# Mutating a nanobody against a DUF4326 protein

A tryptophan sits in a loop of this target, beside a methionine and a short way from helices bearing aromatic and charged side chains. The target is a DUF4326 domain-containing protein from Alphaproteobacteria, possibly just one domain of it, and the binder is a 118-residue nanobody. All structures and outcomes here came from computation, not from experiment.

Target sequence: MGEPIRMQRKRTPGWKMPPNTVSVTRPGKWGNPLRVGMWKDFTAADAVRQYQAWLDRDPAVRSYENCFGKPPSCEEIRAELGGKNLACWCALDQPCHADVLLELANRPSAPEPQHNGERR

Starting nanobody: QVQLVETGGGLVQAGGSLRLSCATSGFIDDSNAVGWYRQAPGKERELVASIIGRDIISYADSVKGRFTISRDNAKNTISLEMNSLKPDDTAVYYCNIITPRDPFKQNWGQGTQVTVSS

Predicted starting complex, target first:
């Protein structure tokens, strides 16, 4: 089984979400609330950098929680997205928050994820 | 970089009203989230009211029902109408863009002092 990858969603007729793949598009839980064009000259890279800061709960972006809600926790990211391909509309040659989620979801961690409804 | 000038503060008795205004030197449109913050002595600056787009408005629990935020994109202004003021509302009030282009280099205005006497 290969490593999980980032994929581009398509609007073409007949296209289907592959198995073991989660969509990380807006307006869903995993969408990036920071968009290219939000500011003049606001790039995809800018959007990803600020997304990372929001996930990290960086003090500089504390107000983002009032706009976008609390970020998903590292535990939620690993539990829901670990081992899964992540699909977004972004072209694969552009920066995308899916790359951030992919890394966090599959990063080795000191404590193991808890199984839902089971004891440690 | 957006420059911000807050006005409208002053001394008011508890139960009174004030209207704060924020003039911006830059373009602010519906894609920007803007808000009012306050900072009391010895406390951290806190967001008390925010508006995203035309109609996504949020308030801190401590001011809900008493404060009203509004924006006028044609005049590049953001306003905070404050009613039923309490001594605990005493603070310097600041406006800013909540989702700035670079949150790591954000500028703040001098703010406007609101003092509520009991």

Numbering runs sequentially along each chain, with no antibody scheme. At the start, the nanobody's CDR3 loop made most of the contacts, reaching the target's Trp39 and helical residues from Asp46 to Phe68. A script chose the mutations and applied them to the running best.

Variant 1. Ala33→Met + Thr99→Ile, set against the starting design, was predicted to be a much weaker binder. Ala33 in CDR1 had only grazed the target's Cys67, while Thr99 in CDR3 had packed against Tyr64, Cys67 and Phe68. The variant had no reliable bound arrangement, and either larger side chain could have been responsible.

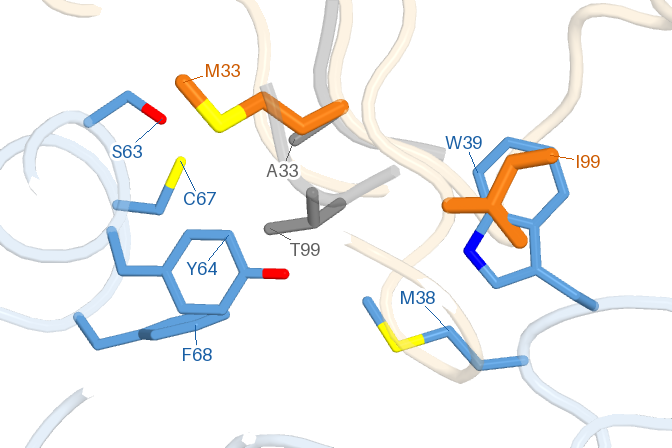
Ala33→Met + Thr99→Ile overlaid on the earlier pose, with old side chains gray, new ones orange and target residues, including Tyr64, Cys67 and Phe68, blue. Each close-up shows one of several predicted models, with close polar atoms joined by dashes; some don't hold up in repeat predictions, and the text doesn't count them.

Variant 2. For Pro100→Arg + Phe104→Leu, the computed verdict was badly impaired binding. These CDR3 residues had rested on the target's helical face, Pro100 on Tyr64 and Phe104 on Arg49, Ala53 and Ala60. No convincing complex emerged. Losing proline's rigidity or phenylalanine's broad ring might explain that.

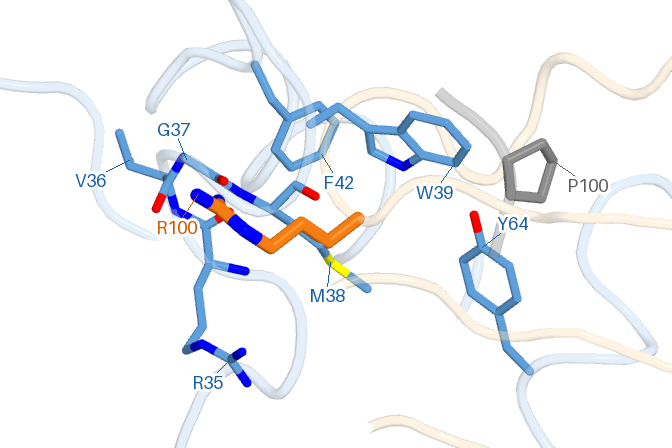
Pro100→Arg overlaid on the earlier pose, near target Trp39, Phe42 and Tyr64.

Variant 3. The prediction for Thr99→Tyr + Arg101→Gly was greatly reduced binding. The binder's Arg101 had packed on Trp39 and Phe42, formed a salt bridge with Asp46, and hydrogen-bonded to Asp41 and Gln50. Glycine has no side chain to offer and tyrosine may have crowded position 99, but the variant's placement was too uncertain to tell.

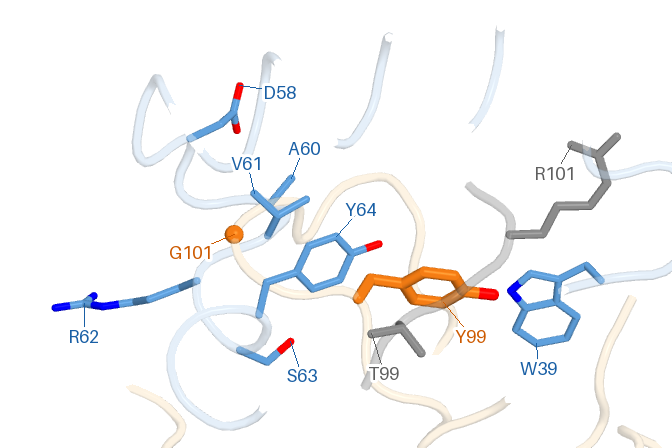
Thr99→Tyr + Arg101→Gly overlaid on the earlier pose, with target Trp39, Ser63 and Tyr64.

Variant 4. Thr99→Ile appeared beneficial to modelled binding and became the running best. Isoleucine kept threonine's backbone hydrogen bond to the target's Trp39 and its packing on Tyr64, Cys67 and Phe68, and it also reached Met38. Both side chains branch near the backbone, but isoleucine lacks the hydroxyl, which probably suited this greasy patch. The result also pointed to Met33 as the trouble in variant 1.

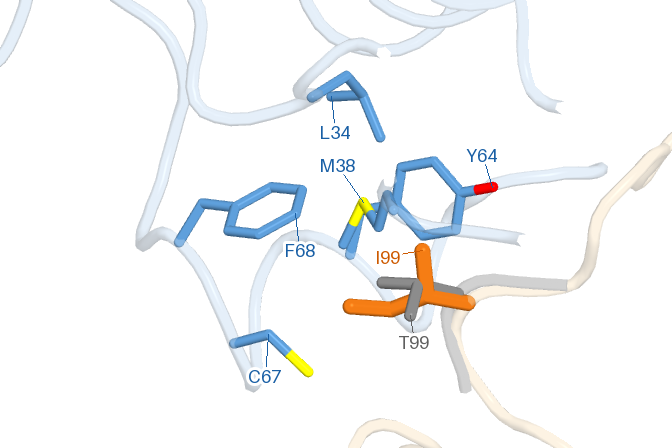
Thr99→Ile among target Leu34, Met38, Tyr64, Cys67 and Phe68.

Variant 5. With Ala33→Met + Ser50→Trp, the binder's hold was expected to loosen sharply. Neither Ala33 nor CDR2's Ser50 had touched the target consistently, and the variant found no dependable position. Methionine at 33 had now accompanied two setbacks, so the tryptophan was not necessarily at fault.

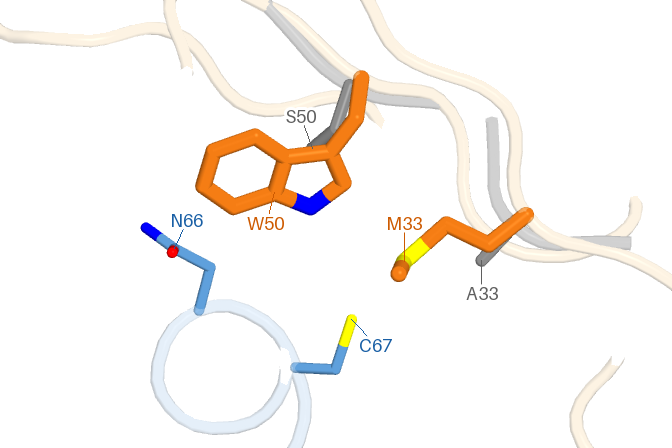
Ala33→Met + Ser50→Trp overlaid on the earlier pose, beside target Asn66 and Cys67.

Variant 6. Ile98→Val + Pro100→Leu was predicted to bind far more weakly than the running best. The binder's Ile98 had made a backbone hydrogen bond to Ser63 and packed on Cys67, while Pro100 lay against Tyr64. The modelled complex became unreliable. Valine only trims one carbon, so removing the proline ring seemed the more disruptive change.

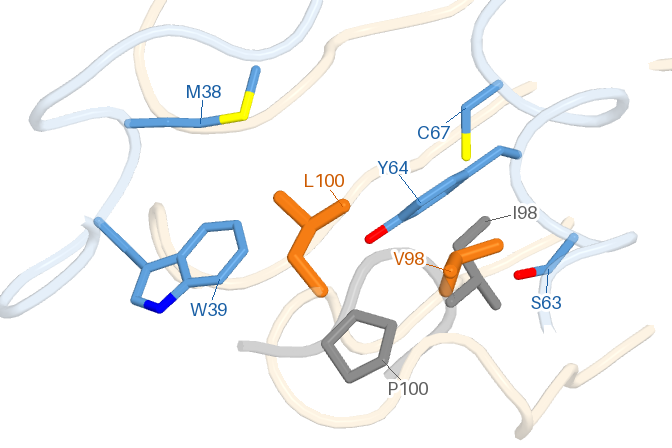
Ile98→Val + Pro100→Leu near target Ser63, Tyr64 and Cys67.

Variant 7. Ile98→Val + Ile99→Arg drew a computed verdict of severely impaired binding. No trustworthy pose remained. The binder's Ile99 had nestled among Met38, Tyr64, Cys67 and Phe68, where burying arginine's charge would probably be costly, although the valine's share was not isolated.

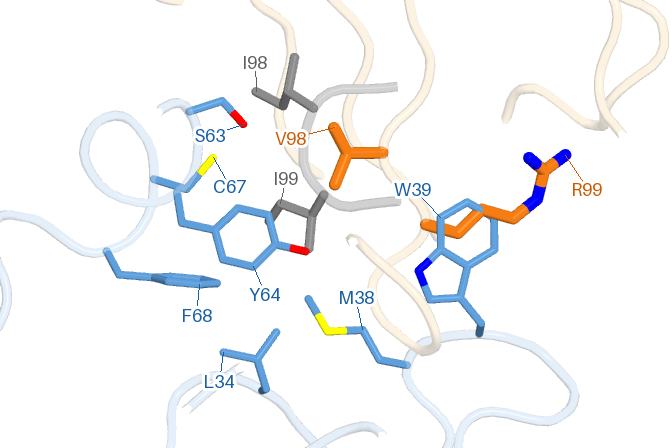
Ile98→Val + Ile99→Arg overlaid on the earlier pose, with target Met38, Tyr64, Cys67 and Phe68.

Variant 8. The verdict on Asn32→Gly + Pro100→Ser was a large drop in predicted binding. Gly32 in CDR1 brushed the target's Trp39, as asparagine had. Ser100 traded proline's packing on Tyr64 for backbone hydrogen bonds to Gln50 and Tyr64. Meanwhile, the binder's Ile98 lost its bond to Ser63, and Arg101 lost its bond to the Asp41 backbone. A looser CDR3 may have gained hydrogen bonds in one place at the expense of its neighbours.

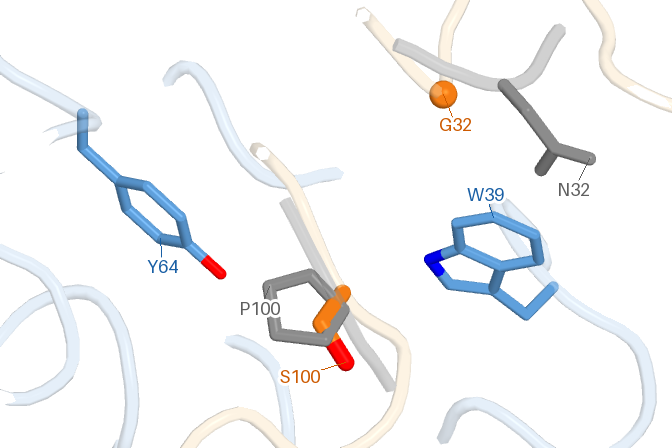
Asn32→Gly + Pro100→Ser near target Trp39 and Tyr64.

Variant 9. Ile98→Thr + Ile99→Thr appeared highly detrimental to modelled binding. Both isoleucines had packed on the target's Cys67, and the variant could not be placed with confidence. It undid the gain of variant 4 and added a second hydroxyl, plausibly making this stretch too polar.

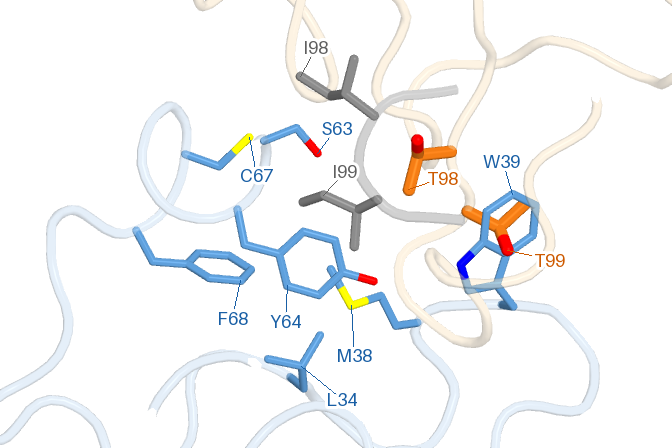
Ile98→Thr + Ile99→Thr overlaid on the earlier pose, with target Ser63, Tyr64, Cys67 and Phe68.

Variant 10. Given Asn32→Ile + Pro100→Leu, the binder's grip was predicted to slacken greatly. Asn32 had made only glancing contact with the target's Trp39, whereas Pro100 had packed on Tyr64. Again no credible complex formed, adding to the suspicion that the proline mattered.

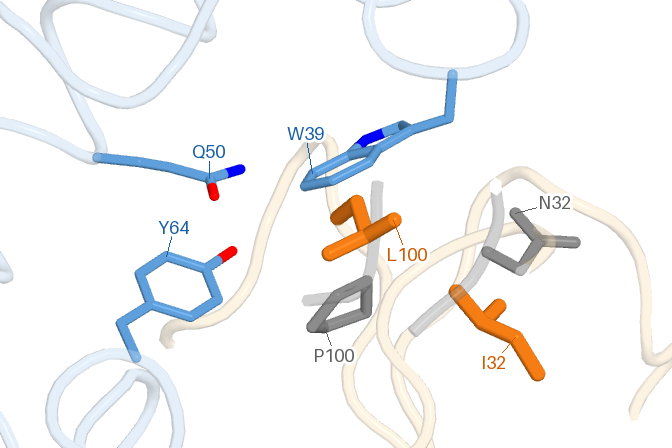
Asn32→Ile + Pro100→Leu near target Trp39, Gln50 and Tyr64.

Variant 11. Ile52→Val + Ile97→Trp was predicted to be a stronger binder, and both mutations were carried forward. In CDR2, the shorter Val52 eased away from the target's Cys67. In CDR3, Trp97 packed on Trp39, as isoleucine had. A broad aromatic ring may cover the target's tryptophan better, but neither mutation was tested alone.

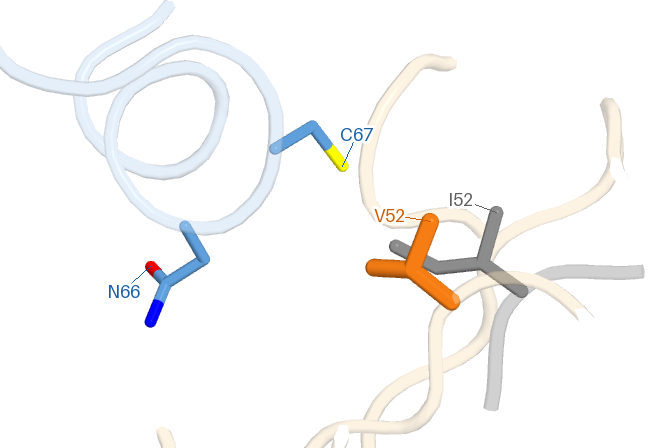
Ile52→Val beside target Asn66 and Cys67.

Variant 12. For Arg101→Asn + Pro103→Gly, the computed verdict was heavily impaired binding. In the running best, Arg101 packed on the target's Trp39 and hydrogen-bonded to Gln50 and the Lys40 backbone, while Pro103 lay on Gln50, Ala60 and Val61. The variant had no well-defined pose, perhaps because it gave up both reach and stiffness.

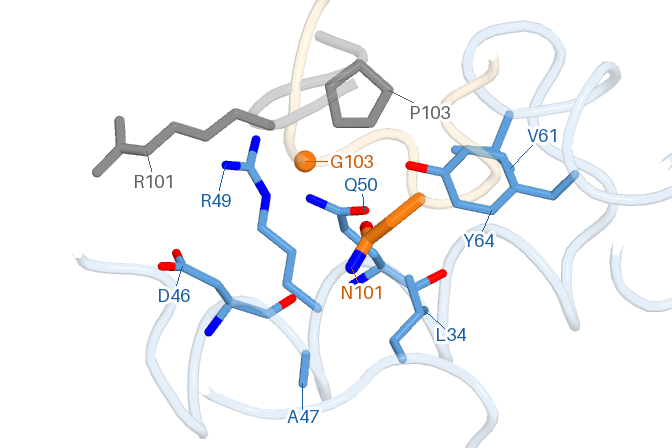
Arg101→Asn + Pro103→Gly overlaid on the earlier pose, with target Asp46, Gln50 and Val61.

Variant 13. The prediction for Pro100→Val was steeply reduced binding. Proline had packed on the target's Tyr64, and this single change left no reliable complex. Valine is similarly small and nonpolar, so proline's hold on the backbone was probably what counted. That would also fit the results with arginine, leucine and serine here.

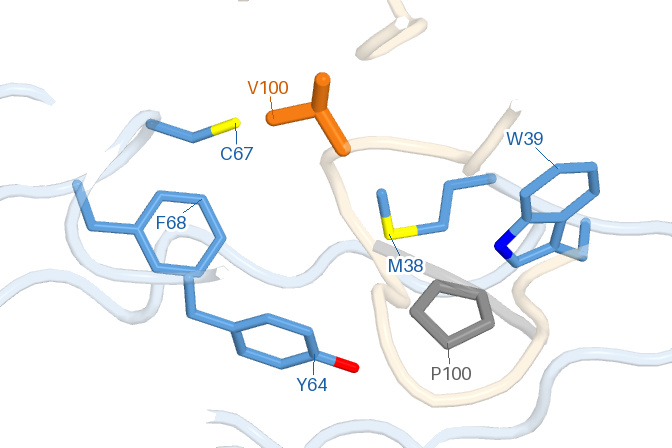
Pro100→Val overlaid on the earlier pose, near target Trp39, Tyr64 and Phe68.

Variant 14. Ala33→Asn + Asp102→Ala appeared very harmful to modelled binding. The binder's Ala33 had only skimmed Cys67, and its Asp102 had only skimmed Arg49 and Gln50. Such faint contacts do not explain why the pose became uncertain, though every enlargement of residue 33 had fared badly.

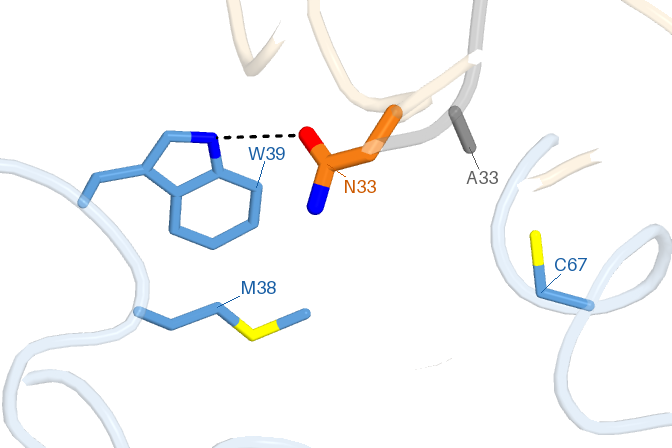
Ala33→Asn near target Met38, Trp39 and Cys67.

Variant 15. With Ser50→Trp + Ile98→Val, the binder's hold was expected to tighten, and this became the running best. Ser50 had hardly reached the target's Asn66, but Trp50 packed on it and hydrogen-bonded to its backbone. Val98 kept isoleucine's contacts with Ser63 and Cys67. Elsewhere, the binder's Ser31 gained a hydrogen bond to Arg35 and packing on Met38. Tryptophan's reach and ring NH offer a plausible explanation, though the pair was not separated. Both mutations had appeared in earlier setbacks, with different partners and in a different background.

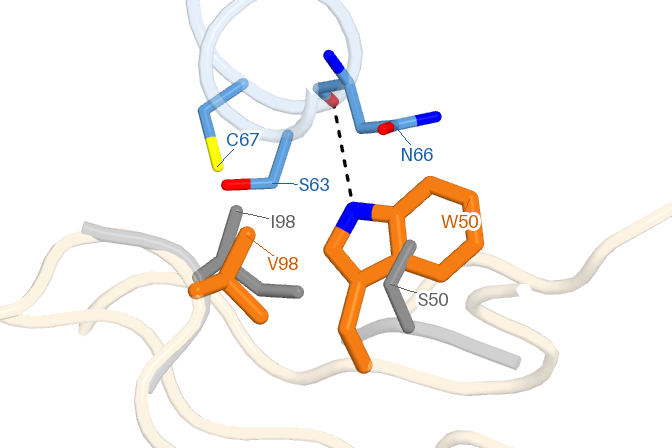
Ser50→Trp + Ile98→Val beside target Ser63, Asn66 and Cys67.

Variant 16. Arg101→Gly + Pro103→Val was predicted to bind far more weakly than the running best. The binder's Arg101 had spanned Trp39, Phe42, Asp41, Asp46 and Gln50, while Pro103 covered Gln50, Ala60 and Val61. No dependable complex remained, as in the other variants lacking this arginine, although each carried a second mutation.

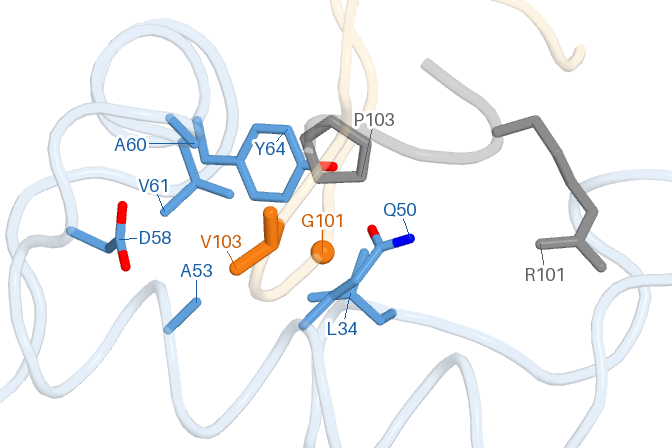
Arg101→Gly + Pro103→Val overlaid on the earlier pose, with target Gln50, Ala60 and Val61.

Variant 17. Ser31→Phe + Phe104→Glu received a computed verdict of greatly impaired binding. Phe31 still packed on the target's Met38 and made a backbone hydrogen bond to Trp39, but serine's bond to Arg35 was gone. Glu104 only grazed Ala60, where phenylalanine had covered Arg49, Ala53 and Ala60. The binder's Pro100 gained a backbone hydrogen bond to Gln50, while Trp50 lost its bond to Asn66. A charged side chain probably suited the two alanines poorly, even with Arg49 nearby.

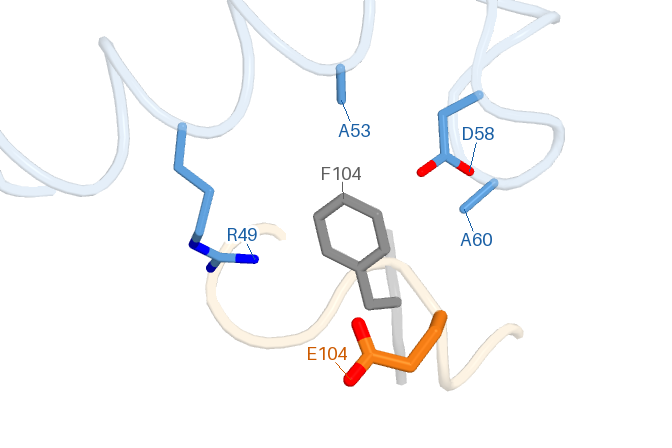
Phe104→Glu near target Arg49, Ala53, Asp58 and Ala60.

The overall best was variant 15, carrying Ser50→Trp + Ile52→Val + Ile97→Trp + Ile98→Val + Thr99→Ile. It had a confidently modelled interface and was predicted to bind far better than the starting design.

Final nanobody: QVQLVETGGGLVQAGGSLRLSCATSGFIDDSNAVGWYRQAPGKERELVAWIVGRDIISYADSVKGRFTISRDNAKNTISLEMNSLKPDDTAVYYCNWVIPRDPFKQNWGQGTQVTVSS

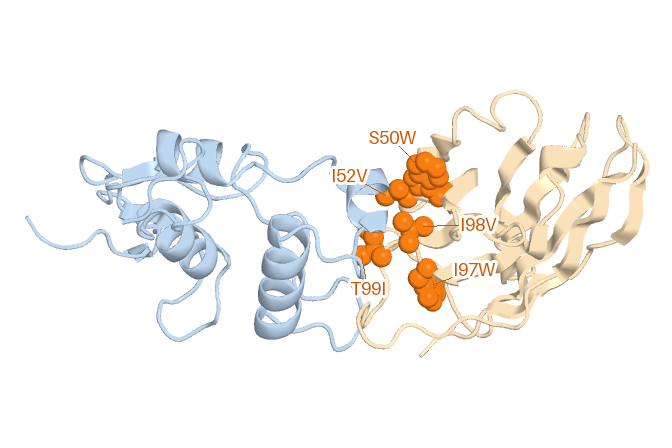
The whole final complex, with the target pale blue, the binder pale orange and side chains that differ from the start shown as orange spheres.

For this target, the predictions favor a stiff, largely nonpolar CDR3. Isoleucine at binder position 99 suits the target's Tyr64, Cys67 and Phe68, with a branched nonpolar residue at 98 against Ser63 and Cys67. Proline belongs at 100, beside Tyr64. These preferences for Ile99 and Pro100 are the best supported, since single mutations tested them.

Paired mutations suggest keeping the binder's Arg101 to link Trp39 and Phe42 with Asp46, and its Pro103 and Phe104 to cover the surface around Ala60. The best design also set Trp97 against the target's Trp39, Trp50 against Asn66, Val52 against Cys67 and Ser31 within hydrogen-bonding reach of Arg35. The predictions argue against enlarging Ala33, replacing either CDR3 proline, shortening Arg101, making 98 and 99 polar, or putting a charge at 99 or 104.